Design review of a minibinder against a CpXC domain-containing protein

The target was a CpXC domain-containing protein from the PVC group, possibly a single domain of it: MSAQKTYPIRCPQCGHKQNVELYDSINVAQQPELKKALFENRLNRVECSDCEASFRIDKPLLYHDSDRNILIHWMPDTGVTRDEILDEFDKAMEELRNALPEGMEQPRVRLVFDRVELVELIFMMEAGMDERVVEYIKYTVHSQNMSRLPPEKKQLLLNVQDSTSDELLFAVQDVETLDLEEVLRYSREAYRNVCKMYKDGPEEFEELFPGPYINARSTLLEEGREDAESEEGDDEL

The starting design was a 68-residue minibinder: EDELDRELRRQAIDNFYLYLIEYFAENGHEDVVARLMEAIFDRNGNSPDGRELRREMLKIVRRYRADR

Predicted starting complex, target first:
């Protein structure tokens, strides 16, 4: 079910106030035009009635695909509340698990913090790819190339649409400038081998990516913070 | 600013709960709906926000009961 509410907003250019209808949730199986609007960056975009400035309202959005049983929360990240958001969704996922009889099918619930993560995840899921496997690949690629691909400065984005039957294409993006710098090629055969690794031994993958937020760069940044804290607090023996 | 961010965050969590209730109600899992509502009501208490969420959940449940 798609849902809208009326929000008072202030134009960032001229300060004019207007009431606009914005989407809180979209069901793209029922209204596929909203998926197109999202991908074309037209969803929740406002034109000021006074100065005609165009701007997107960054507010939480629930992306629902009822045909694929997918539920993605897009929670725009303010930088200071991410840990609180993660804690709230962990708690909600625990309540969901506790309410379900064993073996009952549940929606595939995920959390993302920005638009590029949302779009990447949608393409991944629609292509039948496993996001834990893809993020594990990003994790290993970063780890093996830390000087060239430091997670503090670079992120890897899977370009599902341009990937072929033989290769996955990962765009390298500078996180400060948002420039796309290069494309890394990754064998589809290697992807399938990592899928087998996950199937045969899921514990490492689930420890790295417990969900609902599954993101290699975030995991690596957290590990780096923990390592730095250990080194600062490490007394000599 | 921090107040607005807290309100948007709470609204997003509430929307997640409302979607879960609707998902299981639509799929005929009344026992899951009841257990989820009980857990959510216990955690949110009788604050004005908790009462509003409870009211919205009950609207959803009544809609799907009326369709049976």
């Amino acid at each position: 079910m798609s849902a809208q509410k009326t929000y008072p907003i202030r134009c960032p250019q001229c300060g004019h106030k207007q009431n606009v209808e914005l989407y809180d949730s979209i069901n793209v199986a029922q209204q596929p035009e909203l998926k197109k609007a999202l991908f074309e960056n037209r969803l929740n975009r406002v034109e000021c009635s006074d100065c005609e400035a165009s701007f997107r309202i960054d507010k939480p959005l629930l992306y629902h695909d009822s045909d694929r049983n997918i539920l993605i929360h897009w929670m725009p990240d303010t930088g200071v509340t991410r840990d609180e958001i993660l804690d709230e969704f962990d708690k909600a996922m625990e309540e969901l698990r506790n309410a379900l009889p064993e073996g009952m099918e549940q929606p595939r619930v995920r959390l993302v913090f920005d638009r590029v993560e949302l779009v990447e995840l949608i393409f991944m899921m629609e292509a039948g790819m496993d996001e834990r496997v893809v993020e594990y690949i990003k994790y290993t690629v970063h780890s093996q190339n830390m000087s060239r691909l430091p997670p503090e400065k670079k992120q890897l984005l899977l370009n599902v649409q341009d990937s072929t039957s033989d290769e996955l294409l990962f765009a390298v993006q500078d996180v400060e400038t948002l420039d796309l710098e290069e494309v890394l090629r990754y064998s589809r055969e290697a992807y399938r081998n990592v899928c087998k690794m996950y199937k045969d031994g899921p514990e490492e993958f689930e420890e790295l990516f417990p969900g609902p937020y599954i993101n290699a760069r975030s995991t690596l940044l957290e590990e780096g913070r923990e390592d730095a804290e250990s080194e600062e607090g490490d007394d000599e023996l | 600013e921090d107040e607005l961010d807290r309100e948007l965050r709470r609204q997003a969590i509430d929307n997640f709960y409302l979607y879960l209730i609707e998902y299981f109600a639509e799929n005929g899992h009344e026992d899951v709906v009841a257990r989820l509502m009980e857990a959510i009501f216990d955690r949110n208490g009788n604050s004005p926000d908790g009462r509003e969420l409870r009211r919205e959940m009950l609207k959803i449940v009544r809609r799907y009961r009326a369709d049976r």

Nothing was measured in a lab: every structure was predicted, and each outcome reflects a model's assessment of the interface.

The first step changed binder Gln11 to Tyr, Glu22 to Val and Ile40 to Arg. Gln11 had hydrogen-bonded to target Tyr7, Ile40 had grazed target Glu95, and Glu22 had no regular partner. The variant ranked worse. The model could not place it confidently, so no contacts explained the decline.

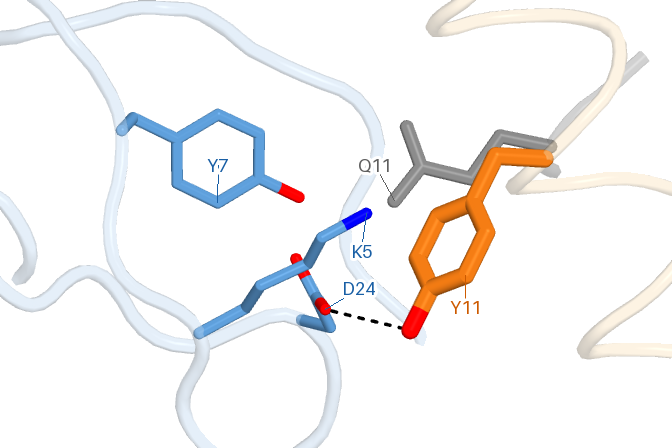
Gln11 to Tyr beside target Lys5, Tyr7 and Asp24, with the old side chain gray, the new one orange and target residues blue. These views use one predicted model apiece and draw its polar contacts as dashes; the discussion ignores those that don't recur across predictions.

Next came Arg35 to Pro in the binder's second helix, where the arginine had rested on target Ala99 and hydrogen-bonded to its backbone. This design was predicted to bind more weakly. Proline still touched Ala99 but could not donate that bond, and it may also have strained the helix.

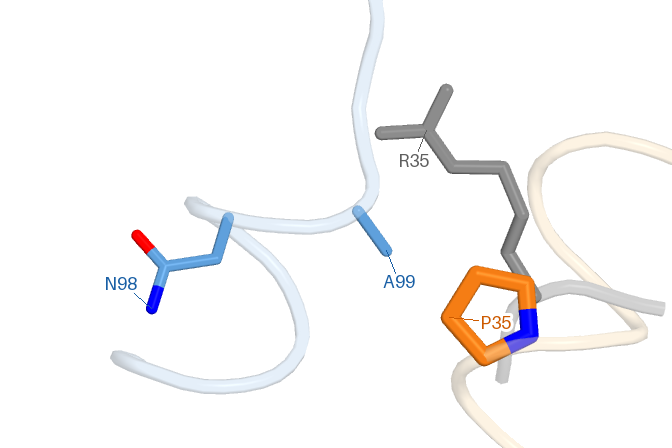
Arg35 to Pro, with target Asn98 and Ala99.

The same arginine was replaced again, Arg35 to Trp, alongside Asp5 to Ile at a position that had brushed target Thr78. The pair ranked far worse and gave no reliable binding geometry. Both replacements of Arg35 were consistent with its backbone bond being useful, although here Ile5 could have contributed.

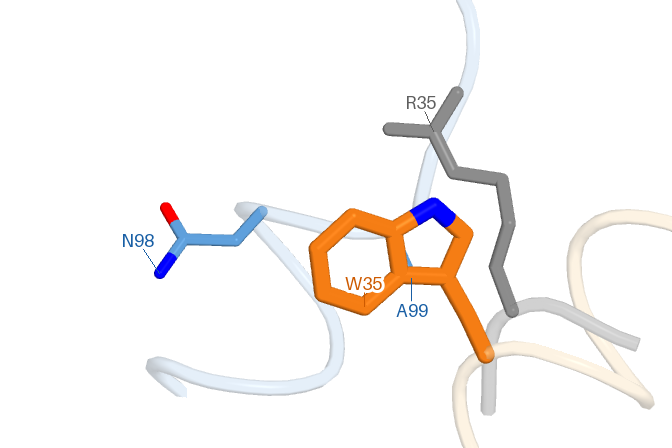
Arg35 to Trp, with target Asn98 and Ala99.

Ala39 to Glu and Asn44 to Arg altered two second-helix residues that had made no lasting contact with the target. The result was expected to be a much stronger binder and became the parent sequence. Glu39 lay against target Glu95 and Asn98 and hydrogen-bonded to the latter, while Arg44 remained unengaged. The longer reach of glutamate was a plausible cause, but neither substitution was tried alone.

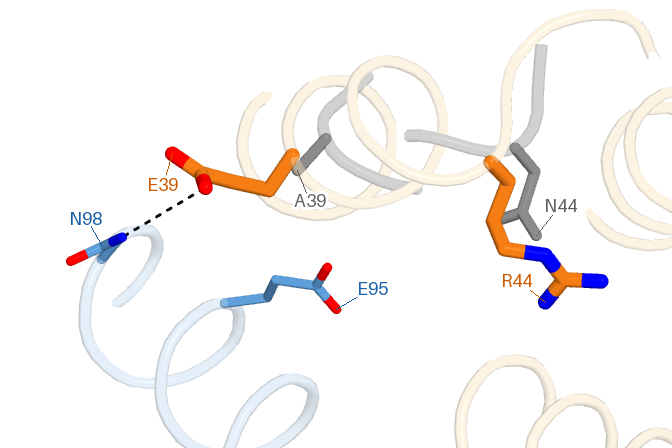
Ala39 to Glu and Asn44 to Arg, with target Glu95 and Asn98.

In the binder's first helix, Phe24 to Leu replaced a ring that had sat against target Leu96, Leu100 and Met104. Predicted binding was much weaker. Leucine only skimmed Leu96, and binder Leu20 lost its contact with that residue too. This nonpolar patch apparently needed more surface than leucine could offer.

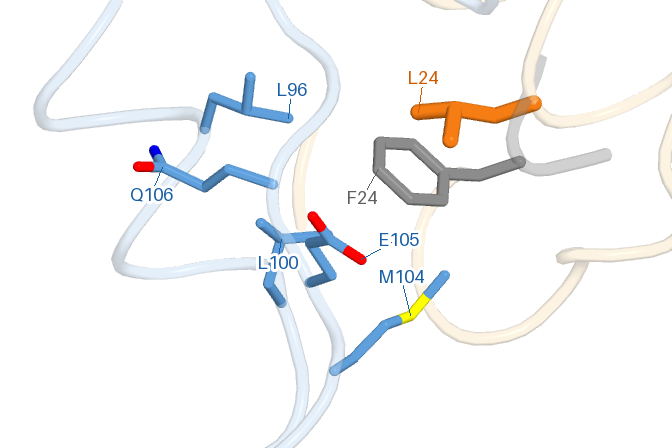
Phe24 to Leu, with target Leu96, Leu100 and Met104.

Phe24 to Trp, at the same patch, was then paired with Phe16 to Leu. Phe16 had nestled among target Leu71, His73, Phe89, Ala92, Met93 and Val109. By the model, this variant was far less likely to bind, and its placement was uncertain. Tryptophan may have been too bulky, though this step could not separate the two substitutions.

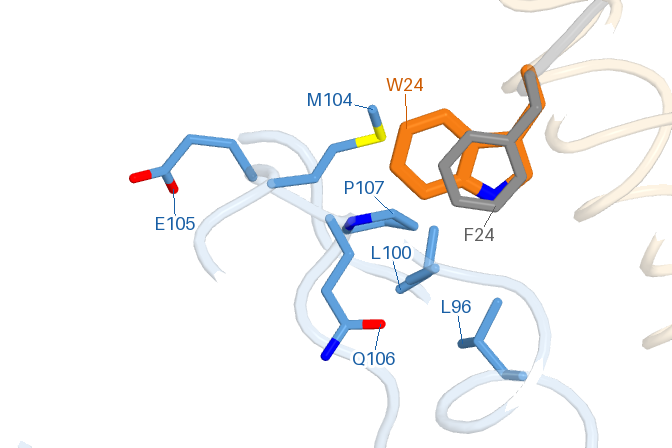
Phe24 to Trp, with target Leu96, Leu100, Met104 and Pro107.

Ile13 to Phe enlarged a first-helix residue that had touched target Glu88 and Phe89. The design was predicted to bind more tightly, and the substitution joined Glu39 and Arg44 in the parent sequence. The ring kept both contacts and also reached target Met75, probably filling hydrophobic space that isoleucine had left open.

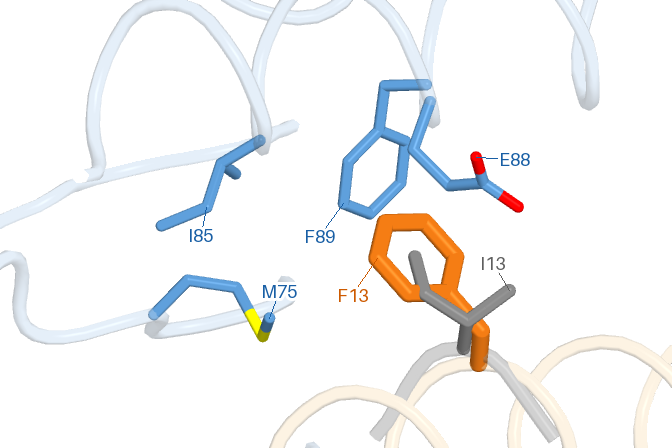
Ile13 to Phe, with target Met75, Ile85, Glu88 and Phe89.

The following step combined Asn15 to Tyr, Phe16 to Ser and Leu36 to Phe. Asn15 had lightly touched target Asp24 and Leu62, Phe16 had occupied its pocket beside target Phe89, and Leu36 had lain on target Glu95, Leu96 and Ala99. The combination ranked worse. Tyr15 met target Ala3 and Asp24, and Phe36 kept leucine's partners, while Ser16 offered only a hydrogen bond to target His73. A small polar group in a largely nonpolar pocket was the likeliest cost.

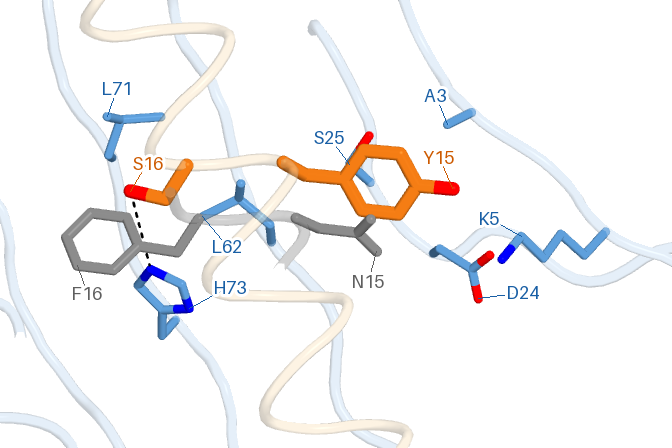
Phe16 to Ser and Asn15 to Tyr, with target Ala3, Asp24, Leu62, Leu71 and His73.

Asp5 to Ile returned, now with Phe13 to Leu and Arg43 to Lys. Asp5 had grazed target Thr78, and Phe13 had covered target Met75, Glu88 and Phe89. Arg43 had formed salt bridges with target Glu88 and Glu95 while lying against the like-charged Lys91. The model expected a weaker binder. Ile5 settled onto Thr78, but Leu13 made only glancing contacts and Lys43 held none consistently. Lost packing, lost salt bridges or both could have been responsible.

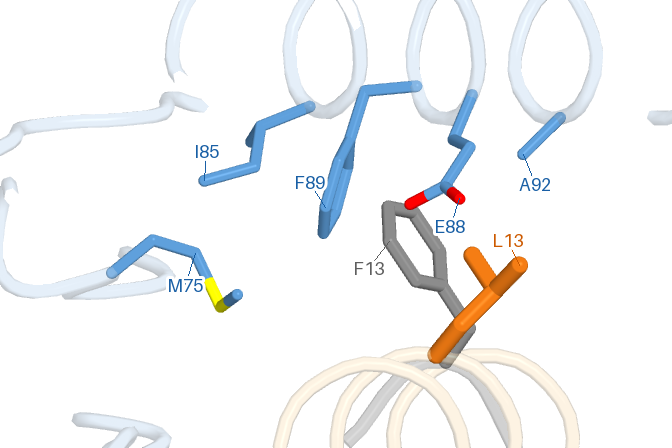
Phe13 to Leu, with target Met75, Glu88, Phe89 and Ala92.

Glu22 to Ser changed a first-helix residue with no stable target partner. The ranking was essentially unchanged, and the parent sequence was kept. Serine found no partner either, suggesting that this position contributed little to the interface.

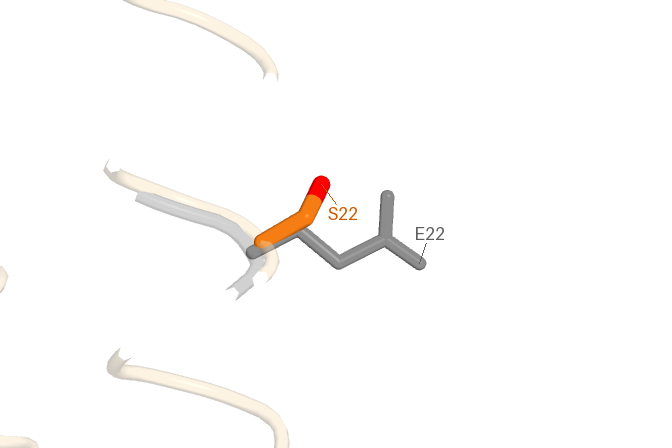
Glu22 to Ser, with no target residue near enough to draw.

Tyr17 to Leu and Arg43 to His both involved partners of target Glu95. Tyr17 had hydrogen-bonded to it and touched target Ala92, while Arg43 had paired with it and with target Glu88. This variant was predicted to bind far more weakly. Leu17 scarcely reached Ala92 or Glu95, and His43 made a hydrogen bond to Glu95 in place of the salt bridges. Together they probably loosened the hold on this acidic stretch of helix.

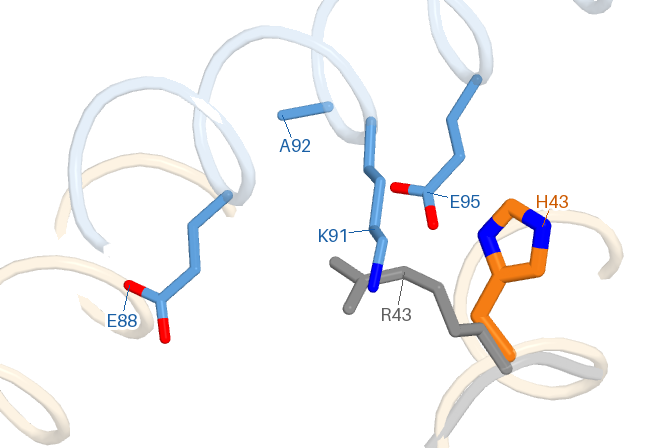
Arg43 to His, with target Glu88, Lys91, Ala92 and Glu95.

Tyr17 to Phe removed only the hydroxyl that had bonded to target Glu95. It ranked worse. The ring stayed on target Ala92 but lost both the bond and the packing with Glu95, which implied that the polar tip of tyrosine mattered in its own right.

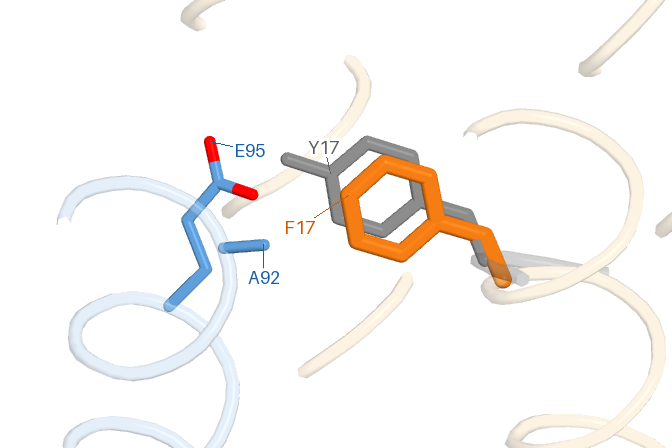
Tyr17 to Phe, with target Ala92 and Glu95.

Another step joined Tyr19 to Val, Tyr23 to Trp and Arg43 to Tyr. Tyr19 had hydrogen-bonded to target His64 and touched Leu71 and Pro107, Tyr23 had rested on target Gln106 and Pro107, and Arg43 had held its salt bridges. Binding was much less likely, by the model. Trp23 added contacts with target Glu105 and Asn69, including a hydrogen bond to the latter. Val19 touched target Leu62 and Leu71 but lost His64, and Tyr43 kept only target Lys91. The lost polar interactions may have outweighed anything tryptophan added.

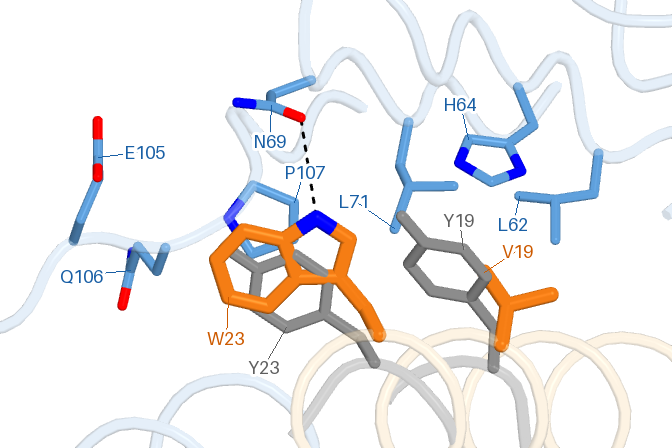
Tyr23 to Trp and Tyr19 to Val, with target Leu62, His64, Asn69, Leu71 and Pro107.

Tyr23 to Arg, Phe24 to Ile and Arg44 to Leu followed. Tyr23 had leaned on the target loop at Gln106 and Pro107, and Phe24 on target Leu96 and Leu100, while Arg44 had no persistent contact. The design ranked far worse, with no trustworthy arrangement to inspect. Every variant that replaced Phe24 had fared badly, making Ile24 a reasonable but unproven suspect.

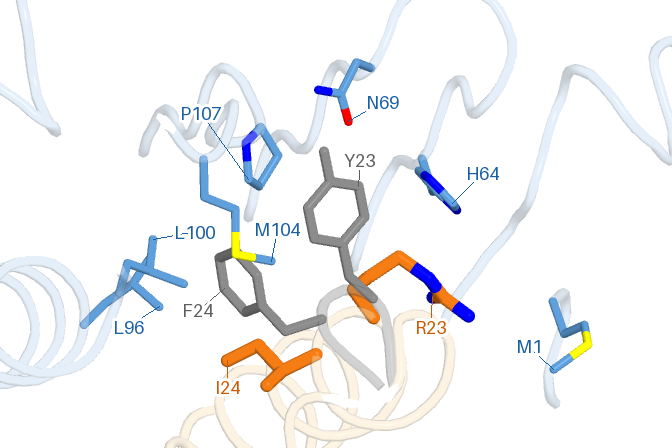
Tyr23 to Arg and Phe24 to Ile, with target Asn69, Leu96, Leu100, Met104 and Pro107.

Phe16 to Leu was tried again, this time with Glu1 to Ser and Asp5 to Glu. Phe16 had filled the pocket around target Phe89, Asp5 had brushed target Thr78, and Glu1 had been unengaged. This variant was expected to be a stronger binder, and all three substitutions entered the parent sequence. Leu16 retained only Phe89, Glu5 still just grazed Thr78, and Ser1 stayed free, while binder Gln11 gained a hydrogen bond to target Asp24. These contacts did not readily explain the gain. Leucine was evidently tolerated here, which cast more suspicion on Trp24 in the earlier pairing.

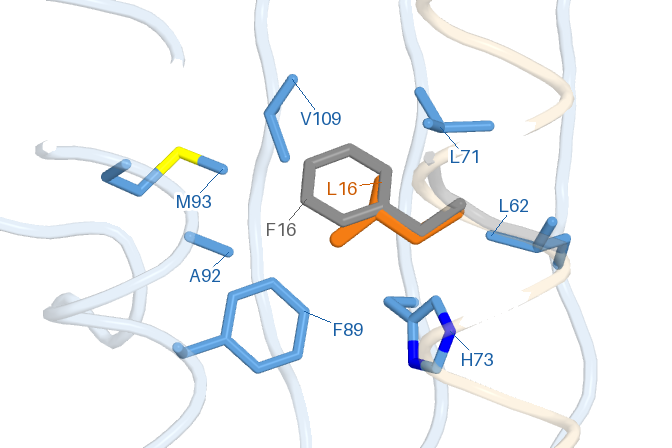
Phe16 to Leu, with target Leu71, His73, Phe89, Ala92, Met93 and Val109.

Arg9 to Val and Gln11 to Glu changed the early part of the first helix. Arg9 had touched target Met75 and Ile85 and formed a salt bridge with Glu84, and Gln11 had hydrogen-bonded to target Lys5, Tyr7 and Asp24. Predicted binding was about the same, so the parent sequence stood. Val9 met target Met75 and Val80, and Glu11 formed a salt bridge with target Lys5. The new interactions may have roughly offset the lost ones.

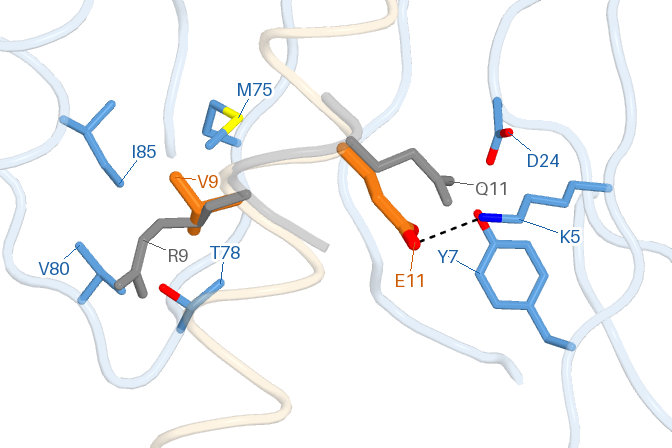
Arg9 to Val and Gln11 to Glu, with target Lys5, Tyr7, Asp24, Met75, Val80 and Ile85.

The best design ranked far better than the start and had a confidently predicted interface. It carried Glu1 to Ser, Asp5 to Glu, Ile13 to Phe, Phe16 to Leu, Ala39 to Glu and Asn44 to Arg: SDELERELRRQAFDNLYLYLIEYFAENGHEDVVARLMEEIFDRRGNSPDGRELRREMLKIVRRYRADR

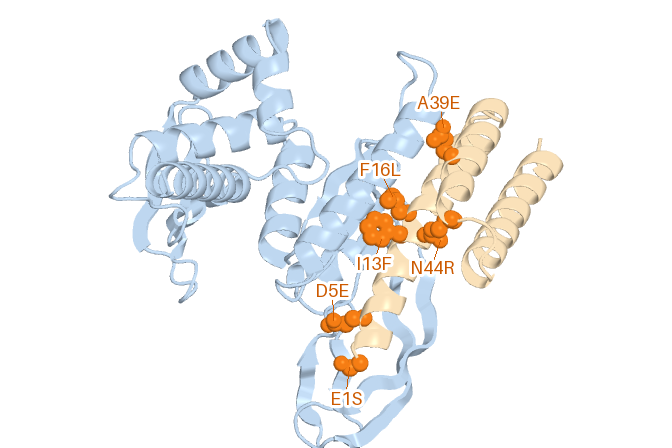
The final complex, with the target pale blue, the binder pale orange and side chains that differ from the start as orange spheres.

Overall, the predictions favored a binder whose first helix supplied well-fitted hydrophobic side chains: phenylalanine at 13 near target Phe89, phenylalanine at 24 against target Leu96 and Leu100, and leucine or phenylalanine at 16. Around these they favored polar groups able to reach the target helix from Glu88 to Ala99. The clearest were binder Tyr17, bonding to target Glu95, and binder Arg35, bonding to the backbone of target Ala99. Support for binder Glu39 at target Asn98, Arg43 between target Glu88 and Glu95, and Tyr19 beside target His64 came only from combined substitutions. Binder position 22 accepted serine, and positions 9 and 11 tolerated a joint change. By the model, the changes to avoid were replacing Phe24, removing the Tyr17 hydroxyl, putting proline at 35 and, less certainly, making position 16 small and polar or giving up Arg43.